Antibody Fv variants against a Eubacteriales thioredoxin

The surface covered by the antibody on this Eubacteriales thioredoxin consisted of two helical stretches, the neighbouring strands and the loops between them. It mixed alanines, leucines and aromatic rings with a glutamate, several lysines and exposed backbone groups.

Target sequence: MKISVTAKNYPQEVLHSEISVLVEFFAAWCAKCAMMESVVDELSEGYDGKVKICQIDIDKNKALAAEFGVGIVPTFVLFKKGKPVSAAGGILSRKVLEDMIKE

Starting Fv: VH: QVQLVESGGGVVQPGRSLRLSCAASGFDISQTSMHWVRQAPGKGLEWVAVIRVINDQKYSVDSVKGRFTISRDNSKNTLFLQMNSLRAEDTAVYYCAKLFALGDDEEYAPVWGQGTTVTVSS VL: QSVLTQPPSVSAAPGQKVTISCSGSSSNIGDNDVSWYQQLPGTAPKLLIYDDDERPSGIPDRFSGSKSGTSTTLGITGLQTGDEADYYCGTLDSSRNRMVFGGGTKLTVL

All structures and binding effects described here were computed, not measured, and may be mistaken. Antibody residues are marked HC for the heavy chain or LC for the light chain, and unmarked residues belong to the target. Numbering runs sequentially along each chain. Each design was built from, and compared with, the best sequence up to that point, called the parent sequence.

Design 1 carried HC V53M, and predicted binding was essentially unchanged. In CDR-H2, the valine had made a backbone hydrogen bond with E67 and rested against E67, F68 and P84. Methionine kept the bond and reached F79 in place of P84, apparently an even trade of nonpolar contacts. The valine was retained.

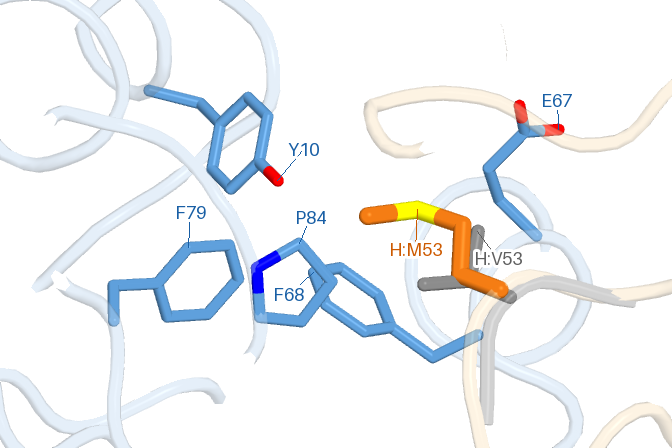
HC V53M near E67, F68, F79 and P84, with the old side chain in gray, the new one in orange and target residues in blue. Only one of the repeated predictions is pictured each time, with dashes for its possible hydrogen bonds; the description keeps to bonds found in a majority of the models.

Design 2 introduced LC L92F, which was expected to enhance affinity. Both side chains at this CDR-L3 position lay against A63 and A66, and nearby LC S94 now met K62. Alanines leave a helix face fairly flat, so a broad aromatic ring may have covered it better than a branched leucine did. This became the parent sequence.

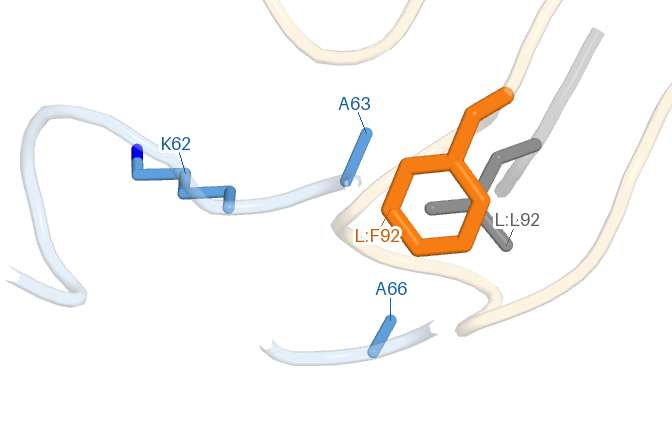
LC L92F beside target K62, A63 and A66.

Design 3 combined HC Q31N, HC T32Y, HC F100I and HC L102Y, and the predicted effect was negative. In CDR-H1, the shorter HC N31 lost the hydrogen bond to the G82 backbone, and HC Y32 lost the threonine's bond to E67. In CDR-H3, HC I100 kept E67 but let go of A63 and L64, while HC Y102 added L64 to its contacts with A7, Y10 and P11. The missing hydrogen bonds may have outweighed the added packing, though no replacement was tested alone. The set was dropped.

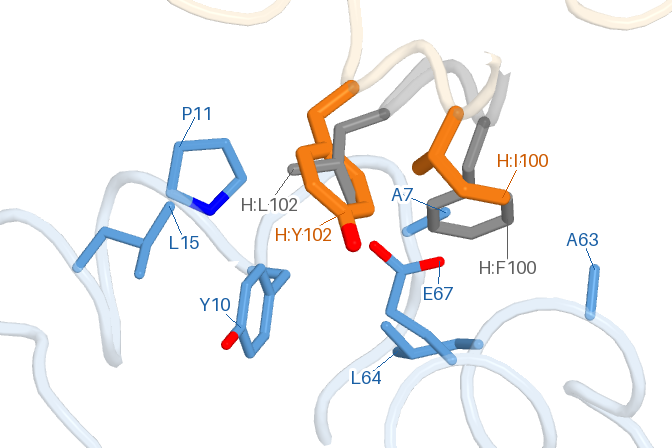
HC L102Y and HC F100I among target A7, Y10, P11, A63, L64 and E67.

In design 4, HC S33A, HC Y108M and LC N32G together were predicted to boost binding. HC A33 in CDR-H1 gave up the serine's side-chain hydrogen bond to E67, but kept the backbone bond and nestled against the glutamate. HC M108 in CDR-H3 held L15 without the tyrosine's P11 contact or H16 hydrogen bond, and LC G32 in CDR-L1 lost a faint touch on A63. Elsewhere, HC G103 gained a backbone hydrogen bond with A7, HC F100 also reached A7, and HC Q31 met K83. A closer seating of CDR-H3 may have repaid the losses. All three replacements were carried forward.

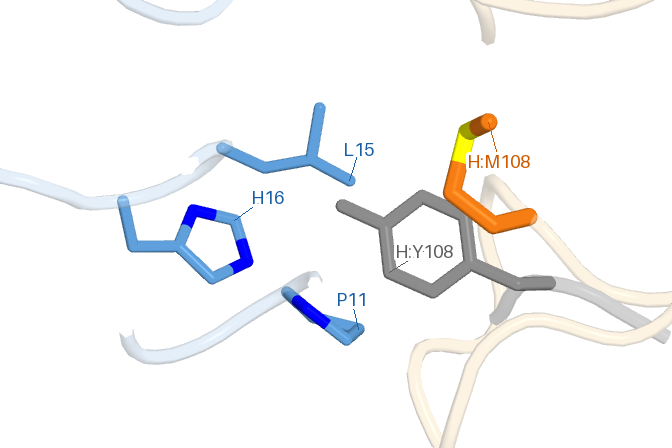
HC Y108M next to target P11, L15 and H16.

Design 5 contained HC A33P, HC I54D, HC F100L and HC G103L, and predicted binding was sharply reduced. No reliable bound arrangement emerged, so only the old contacts offered clues. Proline lacks the amide hydrogen that HC A33 probably donated to E67, and aspartate put a charge where HC I54 had lain against nonpolar F68 and V77. The two leucines could also have disturbed CDR-H3 near A7. The parent sequence was kept.

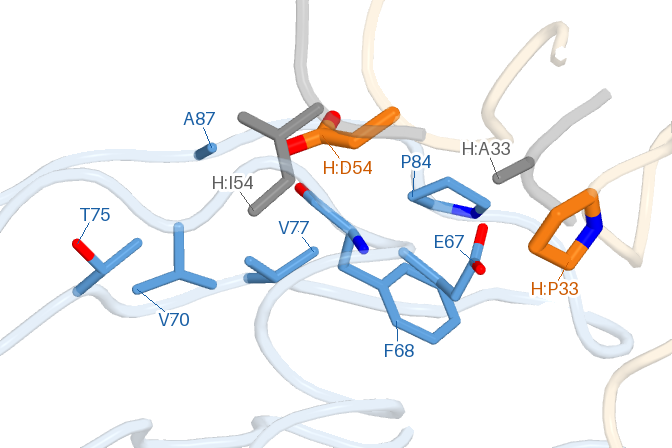
HC I54D and HC A33P with target E67, F68, V70 and V77.

Design 6 made the replacements HC I54L, HC F100I, HC M108T and LC G32N, which were expected to help. HC L54 preserved the backbone hydrogen bond with F68 and the packing against F68 and V77. HC I100 lost A7 but covered A63, L64 and E67. HC T108 only grazed P11 and L15, as the restored LC N32 did K62 and A63. These contacts did not explain the gain, although HC F100I, also present in design 3, was evidently acceptable in this setting. The design became the parent sequence.

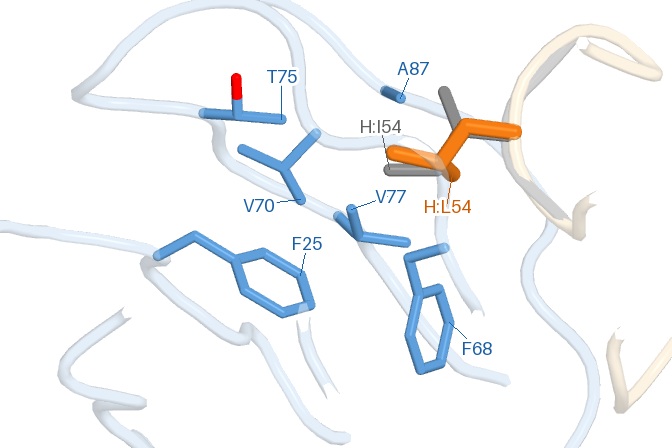
HC I54L among target F25, F68, V70, T75, V77 and A87.

With HC A33L, HC V53I and HC D105N, design 7 was predicted to diminish binding greatly. HC L33 still touched E67 but no longer made the backbone hydrogen bond, suggesting that leucine was too bulky for a close approach. HC N105 in CDR-H3 lost the hydrogen bond that the aspartate made to H16 in the parent sequence. HC I53 kept the valine's contacts, making the other two replacements the likelier causes. None was adopted.

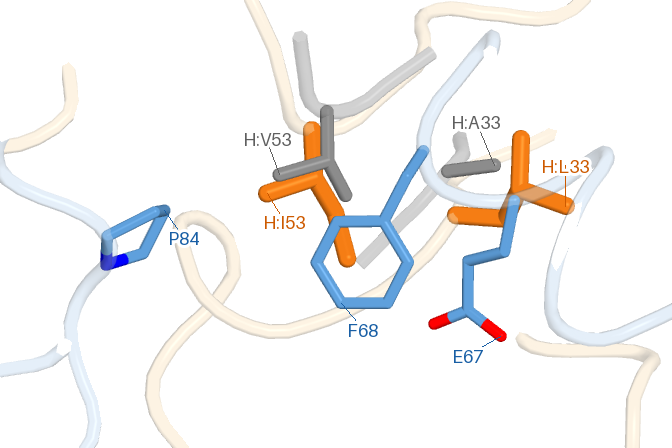
HC V53I and HC A33L beside target E67, F68 and P84.

Design 8 tested HC E107I, and the predicted effect was neutral. Glutamate and isoleucine alike only brushed L15 and H16, so this CDR-H3 position seemed too peripheral for its charge to matter much. New contacts elsewhere, including HC L102 with L64, brought no evident benefit, and the glutamate stayed.

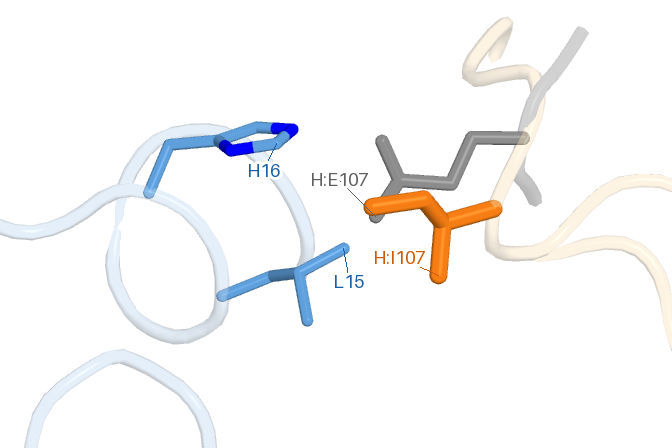
HC E107I near target L15 and H16.

HC I100Y, in design 9, left predicted binding about the same. Tyrosine covered A63, L64 and E67 as isoleucine had, and extended to A7 like the earlier phenylalanine. Covering the helix face appeared to be enough, with little to gain from the longer reach. Isoleucine remained in the parent sequence.

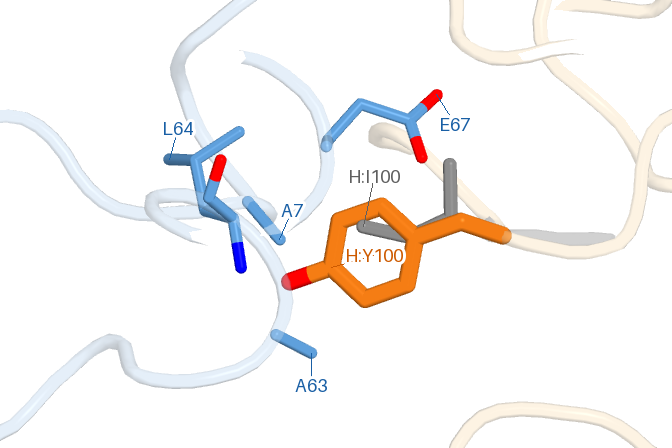
HC I100Y with target A7, A63, L64 and E67.

Design 10 carried HC Q31T and was expected neither to help nor to hurt. The shorter threonine stayed against K83 but lost the glutamine's contact with G82, including the hydrogen bond to its backbone. That bond therefore looked dispensable, hinting that the trouble in design 3 lay elsewhere. The glutamine was kept.

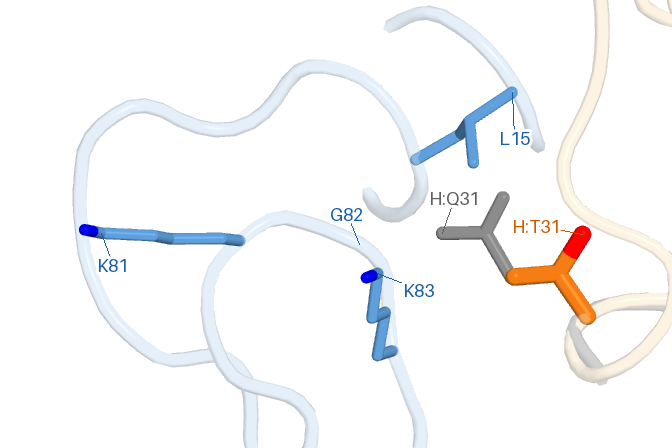
HC Q31T beside target K81, G82 and K83.

Design 11 brought together HC A33H, HC V53N and HC L54V, with a strongly negative predicted effect. The antibody could not be placed on the target with confidence. In the parent sequence, these residues made the backbone hydrogen bonds to E67 and F68. Histidine may have crowded E67, while polar asparagine and shorter valine may have fitted poorly around F68, V77 and P84. The design was set aside.

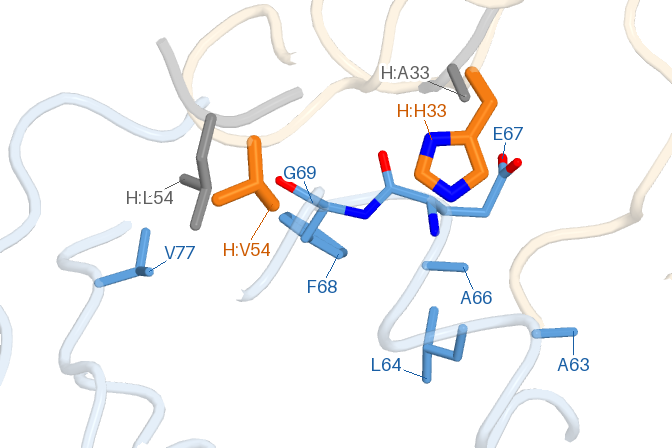
HC L54V and HC A33H laid onto the pose of the parent sequence, near target E67, F68, G69 and V77.

In design 12, HC D28Y, HC R52G, HC D105S and LC S94Q were expected to reduce affinity substantially. HC Y28 in CDR-H1 leaned on K83 where aspartate had formed a salt bridge. Glycine at HC 52 in CDR-H2 removed the arginine's hydrogen bond to the A66 backbone and its packing against E67 and G69, and HC S105 lost the bond to H16. LC Q94 reached K62, but the salt bridge between that lysine and LC D31 disappeared. Polar links lost across the site probably added up, and the parent sequence stood.

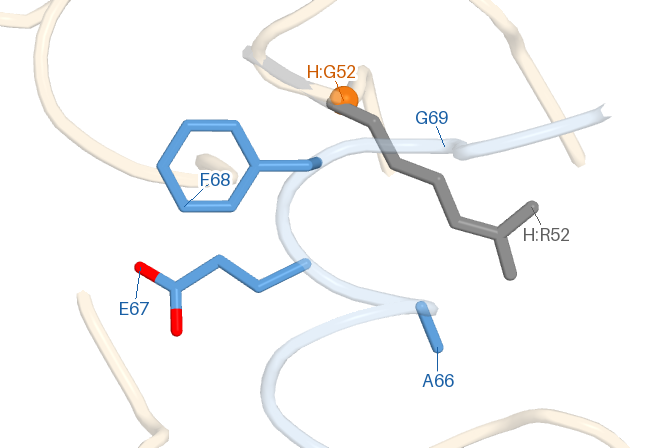
HC R52G alongside target A66, E67, F68 and G69.

Design 13 combined HC V53A with LC F92V, LC S94R and LC N97R, and predicted binding was greatly reduced. HC A53 no longer reached P84, and its neighbour HC L54 lost the backbone hydrogen bond with F68. In CDR-L3, LC V92 gave up the ring's contacts with K62, A63 and A66. LC R94 lay against the like-charged K62, while LC R97 found no lasting partner. Shrinking two nonpolar side chains was a plausible cause, possibly compounded by charge repulsion. Nothing was carried forward.

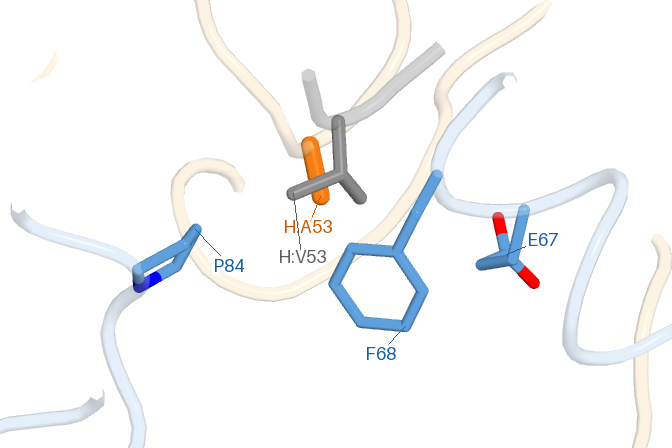
HC V53A with target E67, F68 and P84.

Design 14 introduced LC N32F, which was expected to hurt. The ring settled against K62 and A63, which asparagine had only skimmed, but LC F92 lost its own contact with K62. The two phenylalanines may have competed for the same small patch of helix. Asparagine was retained.

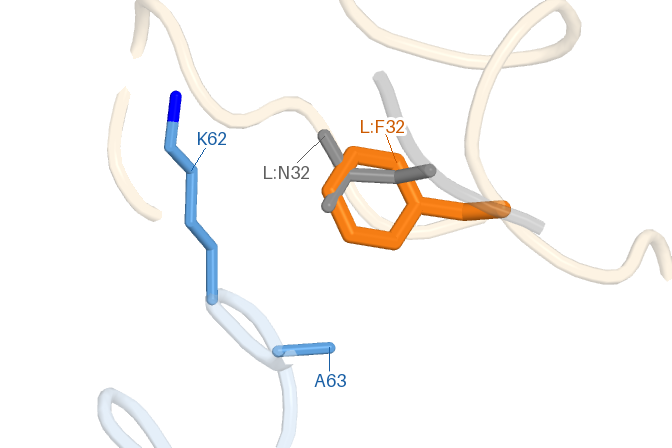
LC N32F next to target K62 and A63.

For design 15, with HC D28W, HC R52L and HC T108M, the predicted effect was negative. HC W28 exchanged the K83 salt bridge for simple packing. HC L52 still lay against E67 and G69, but its side chain could not donate a hydrogen bond to the A66 backbone. HC M108 made fuller contact with P11 and L15, apparently without making up for those polar losses. The parent sequence did not change.

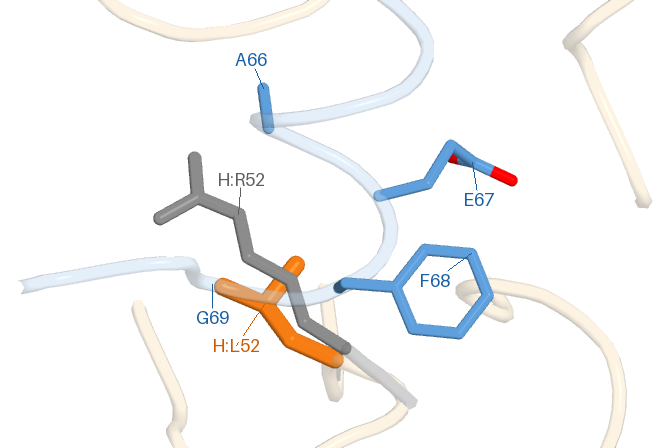
HC R52L near target A66, E67, F68 and G69.

Design 16 carried HC D28E, and predicted binding was about unchanged. The longer glutamate kept the negative charge and touched K83, but did not form the salt bridge. That particular pairing thus seemed unnecessary, at least while an acidic group remained nearby. Aspartate was kept.

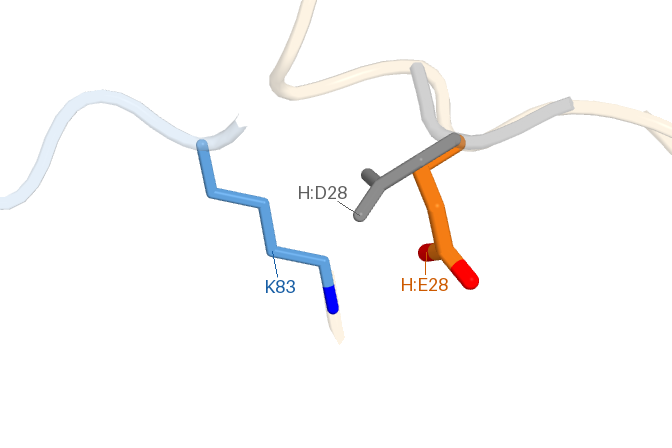
HC D28E beside target K83.

The best sequence overall was design 6, whose predicted binding was much improved over the start and whose interface was modelled with confidence. It differed from the starting Fv by HC S33A, HC I54L, HC F100I, HC Y108T and LC L92F.

Final Fv: VH: QVQLVESGGGVVQPGRSLRLSCAASGFDISQTAMHWVRQAPGKGLEWVAVIRVLNDQKYSVDSVKGRFTISRDNSKNTLFLQMNSLRAEDTAVYYCAKLIALGDDEETAPVWGQGTTVTVSS VL: QSVLTQPPSVSAAPGQKVTISCSGSSSNIGDNDVSWYQQLPGTAPKLLIYDDDERPSGIPDRFSGSKSGTSTTLGITGLQTGDEADYYCGTFDSSRNRMVFGGGTKLTVL

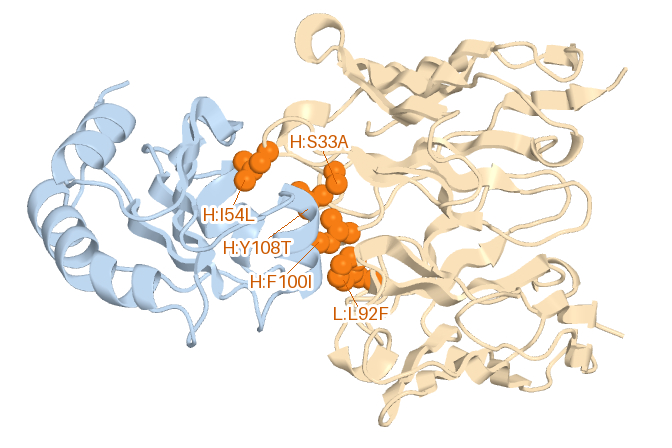
The whole final complex, with the target in pale blue, the antibody in pale orange and side chains that differ from the start as orange spheres.

Taken together, the predictions favored a binder anchored around E67 and F68 by backbone hydrogen bonds from HC 33, HC 53 and HC 54. That meant a small residue such as alanine at HC 33, valine or methionine at HC 53, and leucine or isoleucine at HC 54 against F68 and V77. The helix face around A63 suited nonpolar cover, with isoleucine or an aromatic ring at HC 100 and phenylalanine at LC 92, the only replacement that improved predicted binding when tested alone. The favored designs also kept HC L102 against A7, Y10 and P11, along with polar links from HC T32 to E67, HC R52 to A66, HC G103 to A7, HC D105 to H16 and LC D31 to K62, though none of these was tested separately. HC 31 and HC 107 tolerated the single replacements tried, and HC 28 accepted either acidic residue.

The predictions argued against a second ring at LC 32 beside LC F92. On the less direct evidence of combined replacements, they also disfavored proline or bulk at HC 33, very small or polar side chains at HC 53 and HC 54, a shorter side chain at LC 92, and loss of the hydrogen-bonding arginine at HC 52 or aspartate at HC 105.